# Side-chain replacements in a minibinder against a Methanosarcina peptidase

The target is a peptidase from Methanosarcina, possibly just one domain of it, and the binder has 63 residues.

Target sequence: MITKKFGTGTLFLTMFLICMAFMPAANAEEAVNVVENAKDGYVGILSPILYIDISGDLSQPSNTDTYYFTVPSGKGWDRVSADVLVSNIHTLDINGDISIELIKPDGTKVAGDTIYGTETHLDFNYDPGYDLTAGTWKIKVKGVDLNGTPGYDGSATVYN

Starting binder: RRRYDFSPEARRFLQESTRRQFRAYRRLRSRLPPGSREAFELRQSFRVAQEEFFEAFLAAVSR

In silico complex, binder last:
């Protein structure tokens, strides 16, 4: 598994991040750029995609952040995937969970993922074999019994 | 589910290290266009790096 998807650049990044664990936060004054561009995109010229930026620190006290996207009728949107990293430091001290949920316009959960302990990666791929229901969909990032405020960074993609 | 009972010193080291690593990741990630291939690759690489860091940490404290 490790031998195929991660080349020499990945190994260097791994060693760099490990080394940073032993360094002071000397670059704390680094300018923070706001990432706000959830934009439509294209995969080649055949099909558009919708990209949703899913990132932040989990809201307190609700432990729930909600992201929205709208599916128009009759346009052939038919699949949603998500890939979100979570800081694991917030789940190590308690028996807590962090989850991601895909929710239809009628409120039904149709996909998701749950992690706990030292796991750091939430993902799902909802591919029902027919067009997505038109309307406003939700993606929720939720925590239960967490120690502290987890951060997360990732995206969801809606395909046509 | 996996539970861990680390000493207070080991727990603080792990918590501080992983928080620092995630903050550094966010700084690197913020310099890339959202939705770009480079942003996705960085995210996957960081996931692997976190997993390897934790395995090394466990080995160090589980003598």
């Amino acid at each position: 598994m490790i031998t195929k998807k991660f080349g020499t650049g990945t190994l260097f990044l791994t060693m760099f991040l490990i080394c940073m664990a032993f360094m002071p936060a000397a670059n704390a004054e680094e300018a923070v750029n706001v990432v706000e561009n959830a934009k439509d995109g294209y995969v080649g010229i055949l099909s558009p995609i919708l990209y949703i930026d899913i990132s932040g620190d989990l809201s307190q006290p609700s432990n729930t952040d909600t992201y929205y996207f709208t599916v128009p009728s009759g346009k052939g949107w038919d699949r949603v995937s998500a890939d979100v990293l979570v800081s694991n430091i917030h789940t190590l001290d308690i028996n807590g969970d962090i989850s991601i949920e895909l929710i239809k316009p009628d409120g039904t959960k149709v996909a998701g993922d749950t992690i706990y302990g030292t796991e750091t990666h939430l993902d799902f791929n909802y591919d029902p074999g027919y067009d997505l229901t038109a309307g406003t969909w939700k993606i929720k990032v939720k925590g239960v019994d967490l120690n502290g405020t987890p951060g997360y960074d990732g995206s969801a993609t809606v395909y046509n | 589910r996996r539970r861990y009972d680390f000493s207070p010193e080991a727990r603080r080291f792990l918590q501080e290290s992983t928080r620092r690593q995630f903050r550094a990741y966010r700084r690197l990630r913020s310099r890339l266009p959202p939705g770009s291939r480079e942003a996705f690759e960085l995210r996957q690489s960081f996931r692997v790096a976190q997993e390897e860091f934790f395995e090394a940490f466990l080995a160090a404290v589980s003598r």

The site centers on the target's strand residues Leu85 and Gly151 to Ser155, with the acidic Asp57, Asp83 and Asp153 within reach of the binder's two helices. All structures and binding outcomes here are computed, and none has been measured. Each variant is built on and compared with the incumbent, the best design so far.

## R3A and A24R

If you make R3A and A24R, predicted binding stays about level. Binder position 3 only grazes the target either way, while position 24 trades the target's Met20 for its Phe22. The pose shifts, gaining and losing packing, and the starting design remains the incumbent.

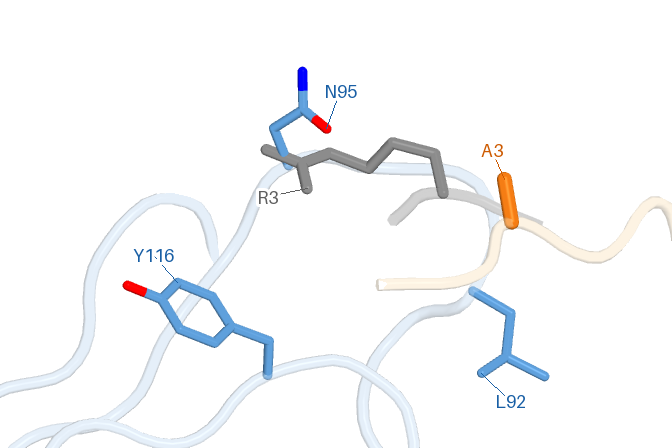
R3A near the target's Leu92, Asn95 and Tyr116, with the old side chain gray, the new one orange and target residues blue. Each close-up shows one of several predicted models, with close polar atoms joined by dashes; a bond that most other predictions lack is treated as absent in the text.

## F22Q and R31Q

The F22Q, R31Q variant should bind far less tightly, and it has no reliable pose. The binder's Phe22 lies against the target's Leu85, Ser87, Gly151 and Tyr152, whereas binder Arg31 has no stable contact. Swapping that flat ring for a polar amide is the likelier cause.

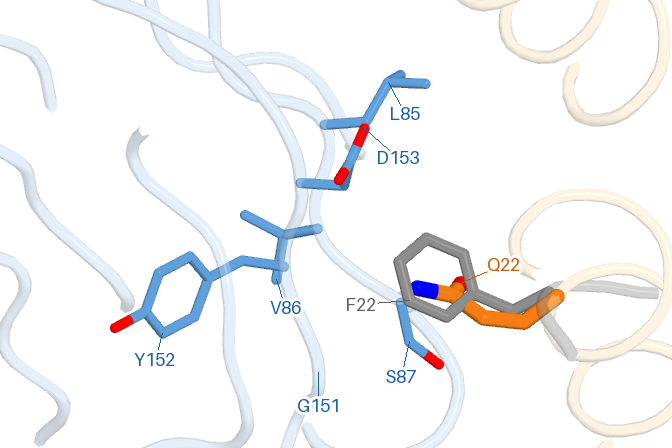
F22Q laid onto the incumbent's pose, with the target's Leu85, Ser87, Gly151 and Tyr152.

## Y4V and R26A

Put simply, Y4V with R26A makes the modelled binder stick far less tightly. No dependable pose emerges. The binder's Arg26 forms a salt bridge with target Asp57 and a hydrogen bond to the target's Gly56 backbone, both impossible for alanine. Binder Tyr4 also rests on target Thr118, so either replacement could matter.

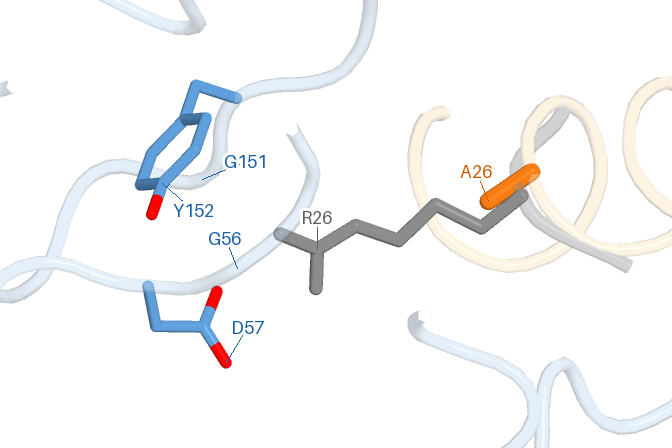
R26A beside the target's Gly56 and Asp57.

## Y25Q and R43M

With Y25Q and R43M, much predicted affinity is lost, along with any trustworthy pose. The binder's Tyr25 and Arg43 both touch target Leu85, and they engage target Asp153 and Asp83 respectively. Glutamine lacks the ring and methionine the charge, so two supports probably go at once.

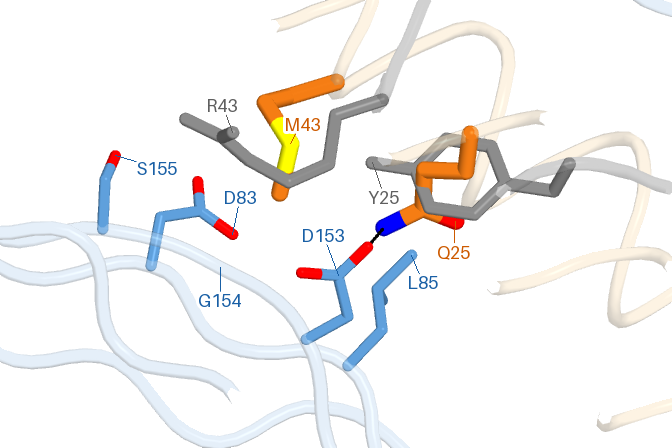
R43M and Y25Q with the target's Asp83, Leu85 and Asp153.

## R1F, Y25F and G35L

Make R1F, Y25F and G35L, and predicted binding goes down. Binder position 1 still touches target Tyr116. The binder's Phe25 keeps its packing but has no hydroxyl for target Asp153, and its Leu35 leans on target Tyr51 without the earlier backbone hydrogen bond. Binder Arg43 also loses its salt bridge as the pose moves, so these polar losses plausibly add up.

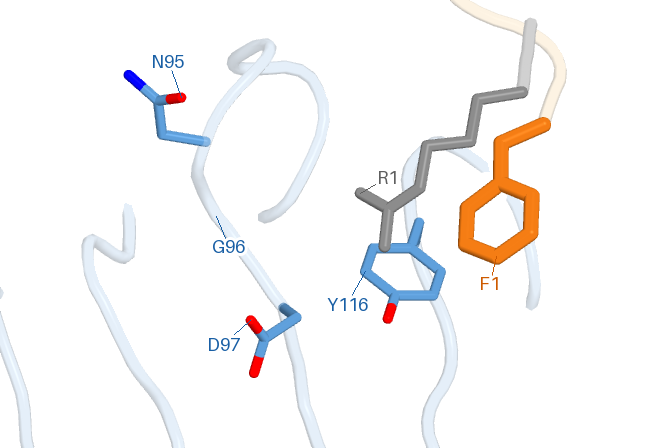
R1F near the target's Asn95 and Tyr116.

## F22L and L42A

The F22L, L42A variant is expected to bind far more weakly, with no settled pose. Binder Leu42 only brushes target Leu13, which points toward position 22. Leucine is hydrophobic but may not cover the target's strands as a ring does.

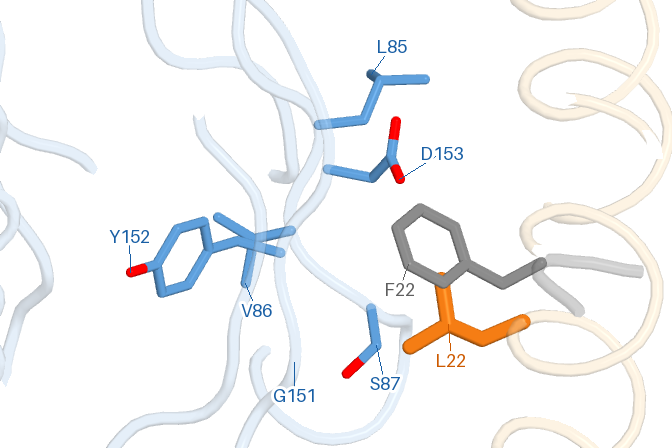
F22L with the target's Leu85, Ser87, Gly151 and Tyr152.

## R1I and F13M

In short, R1I with F13M loosens the predicted grip. Binder position 1 stays on target Tyr116, while position 13 loses a faint touch on target Phe22. The binder's Thr18 also slips off target Ile89, though such small changes don't fully explain the drop.

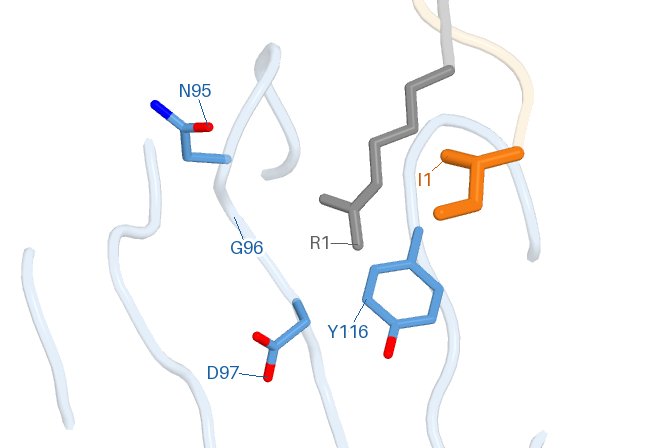
R1I near the target's Asn95 and Tyr116.

## R29H and F46W

As a result of R29H and F46W, computed affinity falls sharply and the pose becomes uncertain. The shorter, mostly neutral histidine is a poor substitute for the binder's Arg29, which pairs with target Asp153. Tryptophan may also crowd the spot where binder Phe46 meets target Leu17 and Leu85.

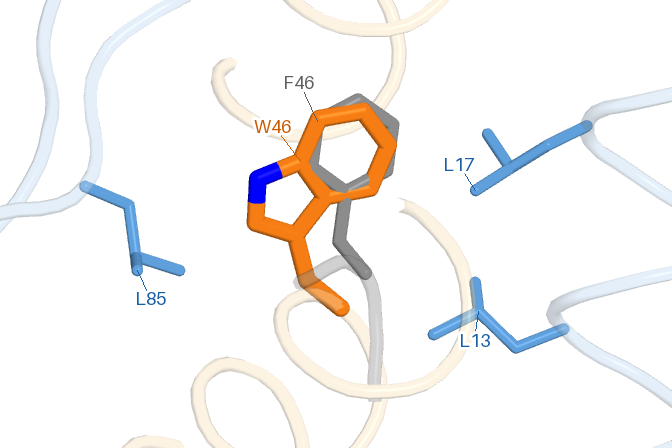
F46W with the target's Leu13, Leu17 and Leu85.

## Q15H and F22L

If you make Q15H and F22L, predicted binding drops steeply, again without a reliable pose. Binder Gln15 packs against target Ile89, so its replacement may contribute. Still, F22L now gives the same result with two different partners, strengthening the case for the ring.

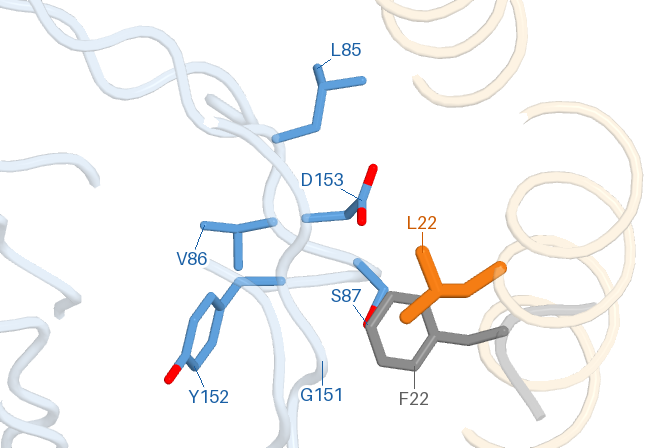
F22L among the target's Leu85, Val86, Ser87 and Tyr152.

## R3Q, R27L and L28F

The R3Q, R27L, L28F variant should bind about as well as the incumbent, which stays. All three binder positions go from marginal contact to nothing steady. Binder Arg43 loses its hydrogen bond to target Ser155, but binder Phe22 gains packing on target Val86, and such exchanges seem to balance.

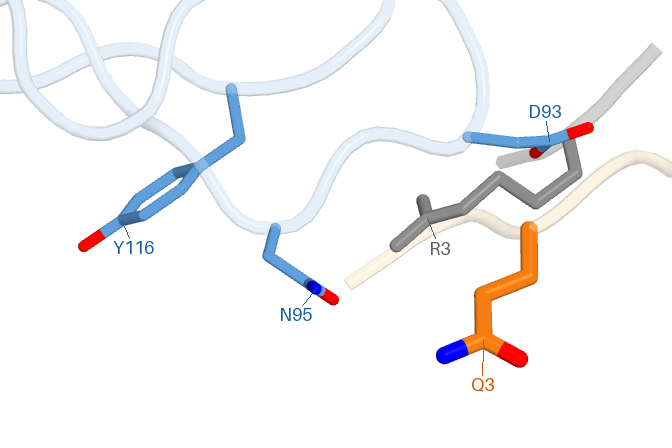
R3Q near the target's Asp93, Asn95 and Tyr116.

## F13W and T18D

Put simply, F13W with T18D makes the modelled binder stick more tightly. The larger ring of binder Trp13 reaches target Phe6. Binder position 18, previously against target Ile89, now packs on target Asn88 and hydrogen-bonds to its backbone, a natural job for a short carboxylate. Binder Gln50 also finds the target's Val86 backbone. Either replacement may help, and both enter the new incumbent.

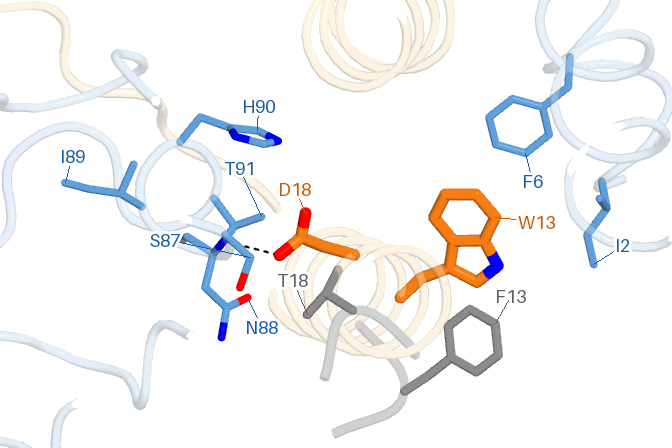
T18D and F13W with the target's Phe6, Asn88 and Ile89.

## R2E, R11Q and W13F

With R2E, R11Q and W13F, predicted affinity is lost. Binder positions 2 and 11 have little or no contact either way. Restoring phenylalanine at 13 gives up target Phe6, and binder Gln50 loses its backbone bond. That fits a role for tryptophan, although the binder also sheds positive charge against an acidic target.

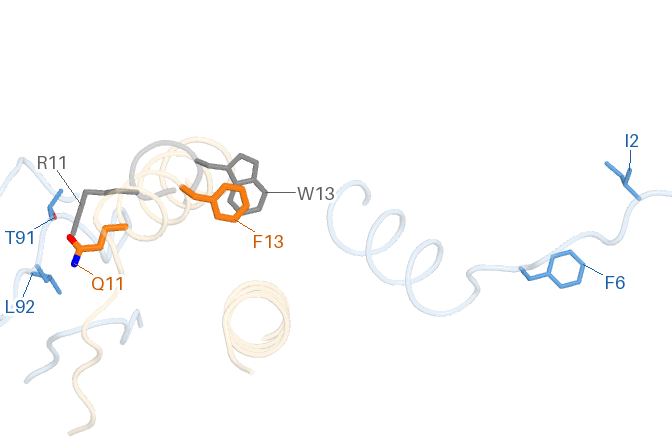
W13F and R11Q with the target's Phe6, Thr91 and Leu92.

## R2L, F22I and R31K

Make R2L, F22I and R31K, and predicted binding plummets, leaving no credible pose. Binder positions 2 and 31 have no lasting contacts to lose. Branched isoleucine probably cannot reproduce the broad face that binder Phe22 presents to the target's strands.

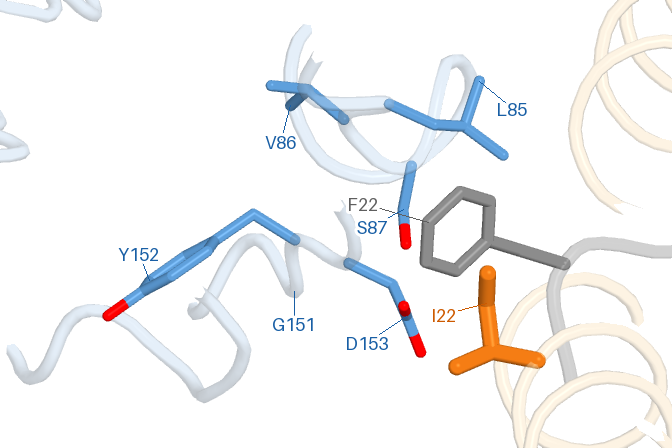
F22I with the target's Leu85, Ser87, Gly151 and Tyr152.

## R23D and A49Y

The R23D, A49Y variant should bind more tightly. Binder position 23 makes no steady contact before or after, but Tyr49 reaches the target's Leu13, Thr14 and Leu17, a largely hydrophobic patch that the incumbent's alanine misses. In the shifted pose, binder Arg19 also engages target Asp57 and the Thr149 backbone. Both gains could contribute, and this becomes the incumbent.

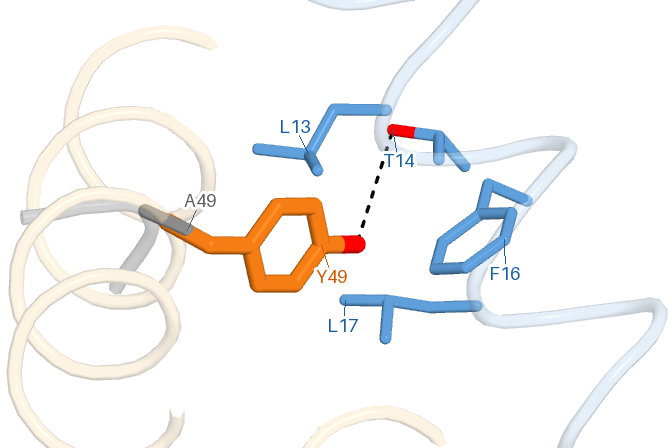
A49Y with the target's Leu13, Thr14 and Leu17.

## R29Y and R43E

In short, R29Y with R43E leaves predicted binding far weaker and the pose unresolved. The binder's Arg29 pairs with target Asp53 and Asp153, and its Arg43 with target Asp83. Tyrosine cannot form those salt bridges, and glutamate would likely repel an aspartate.

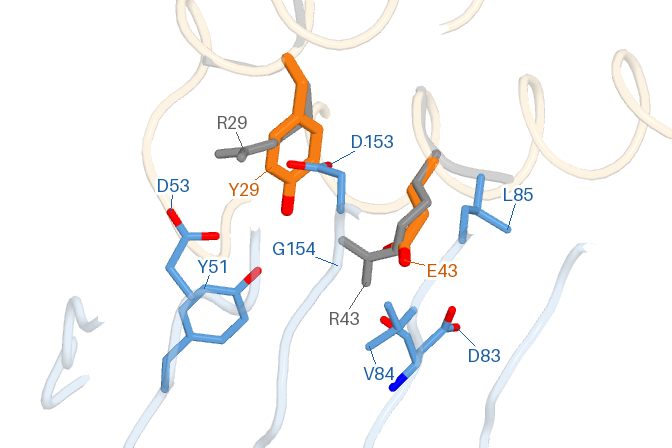
R43E and R29Y laid onto the incumbent's pose, with the target's Asp53, Asp83 and Asp153.

## L14F, L32Y and F46Q

As a result of L14F, L32Y and F46Q, predicted affinity is gained. Binder Phe14 keeps leucine's contact with target Leu92 and adds Asn88, while position 32 still has no stable contact. Binder Gln46 releases target Leu17 but keeps Leu85, so a ring seems unnecessary there. Binder Gln50 gains contacts with target Leu85 and Asn88. The credit can't be divided, and all three replacements are kept.

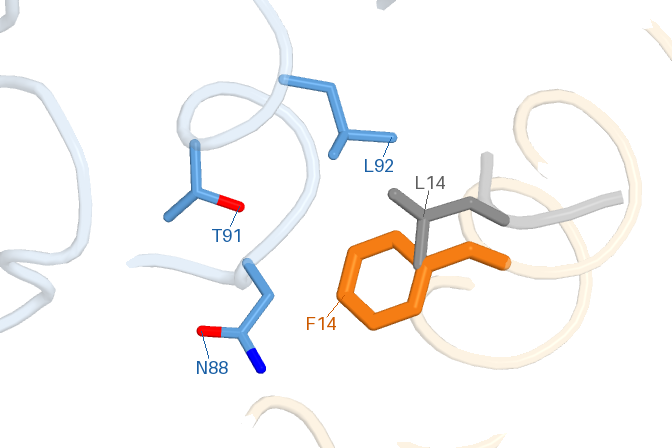
L14F with the target's Asn88, Thr91 and Leu92.

## What this target wants

The best design carries F13W, L14F, T18D, R23D, L32Y, F46Q and A49Y. It has a confidently modelled interface and is predicted to bind far better than the start.

Final binder: RRRYDFSPEARRWFQESDRRQFDAYRRLRSRYPPGSREAFELRQSQRVYQEEFFEAFLAAVSR

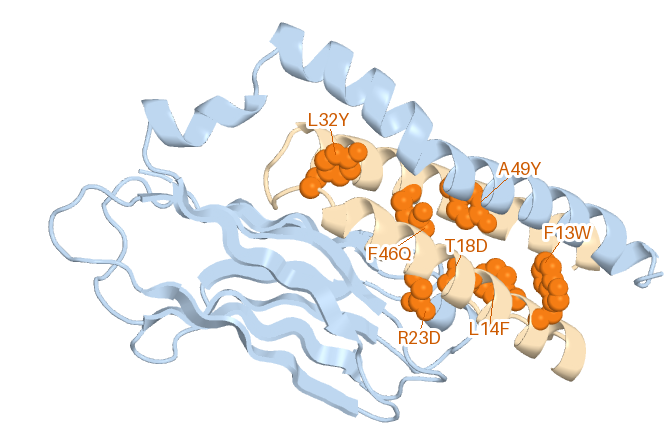
The final complex, with the target pale blue, the binder pale orange and side chains that differ from the start as orange spheres.

The predictions most consistently favor phenylalanine at binder position 22, covering the target's Leu85 to Ser87 and Gly151 to Asp153. Around it, they favor arginines at binder positions 19, 26, 29 and 43 facing the target's aspartates, and tyrosine at 25 for its hydrogen bond to target Asp153.

Along the target's Asn88 to Leu92 stretch, the favored arrangement is a ring at binder position 14 and a short hydrogen-bond acceptor at 18. Binder Gln50 bonds to the nearby target backbone, and Gln46 and Arg47 help cover target Leu85. Large aromatics at binder positions 13 and 49 accompany predicted gains, though neither is among the final model's main contacts.

The predictions argue against glutamine, leucine or isoleucine at binder position 22, and against removing or reversing the charges at 26, 29 and 43. Every replacement comes with at least one other, so these single-position preferences remain inferences.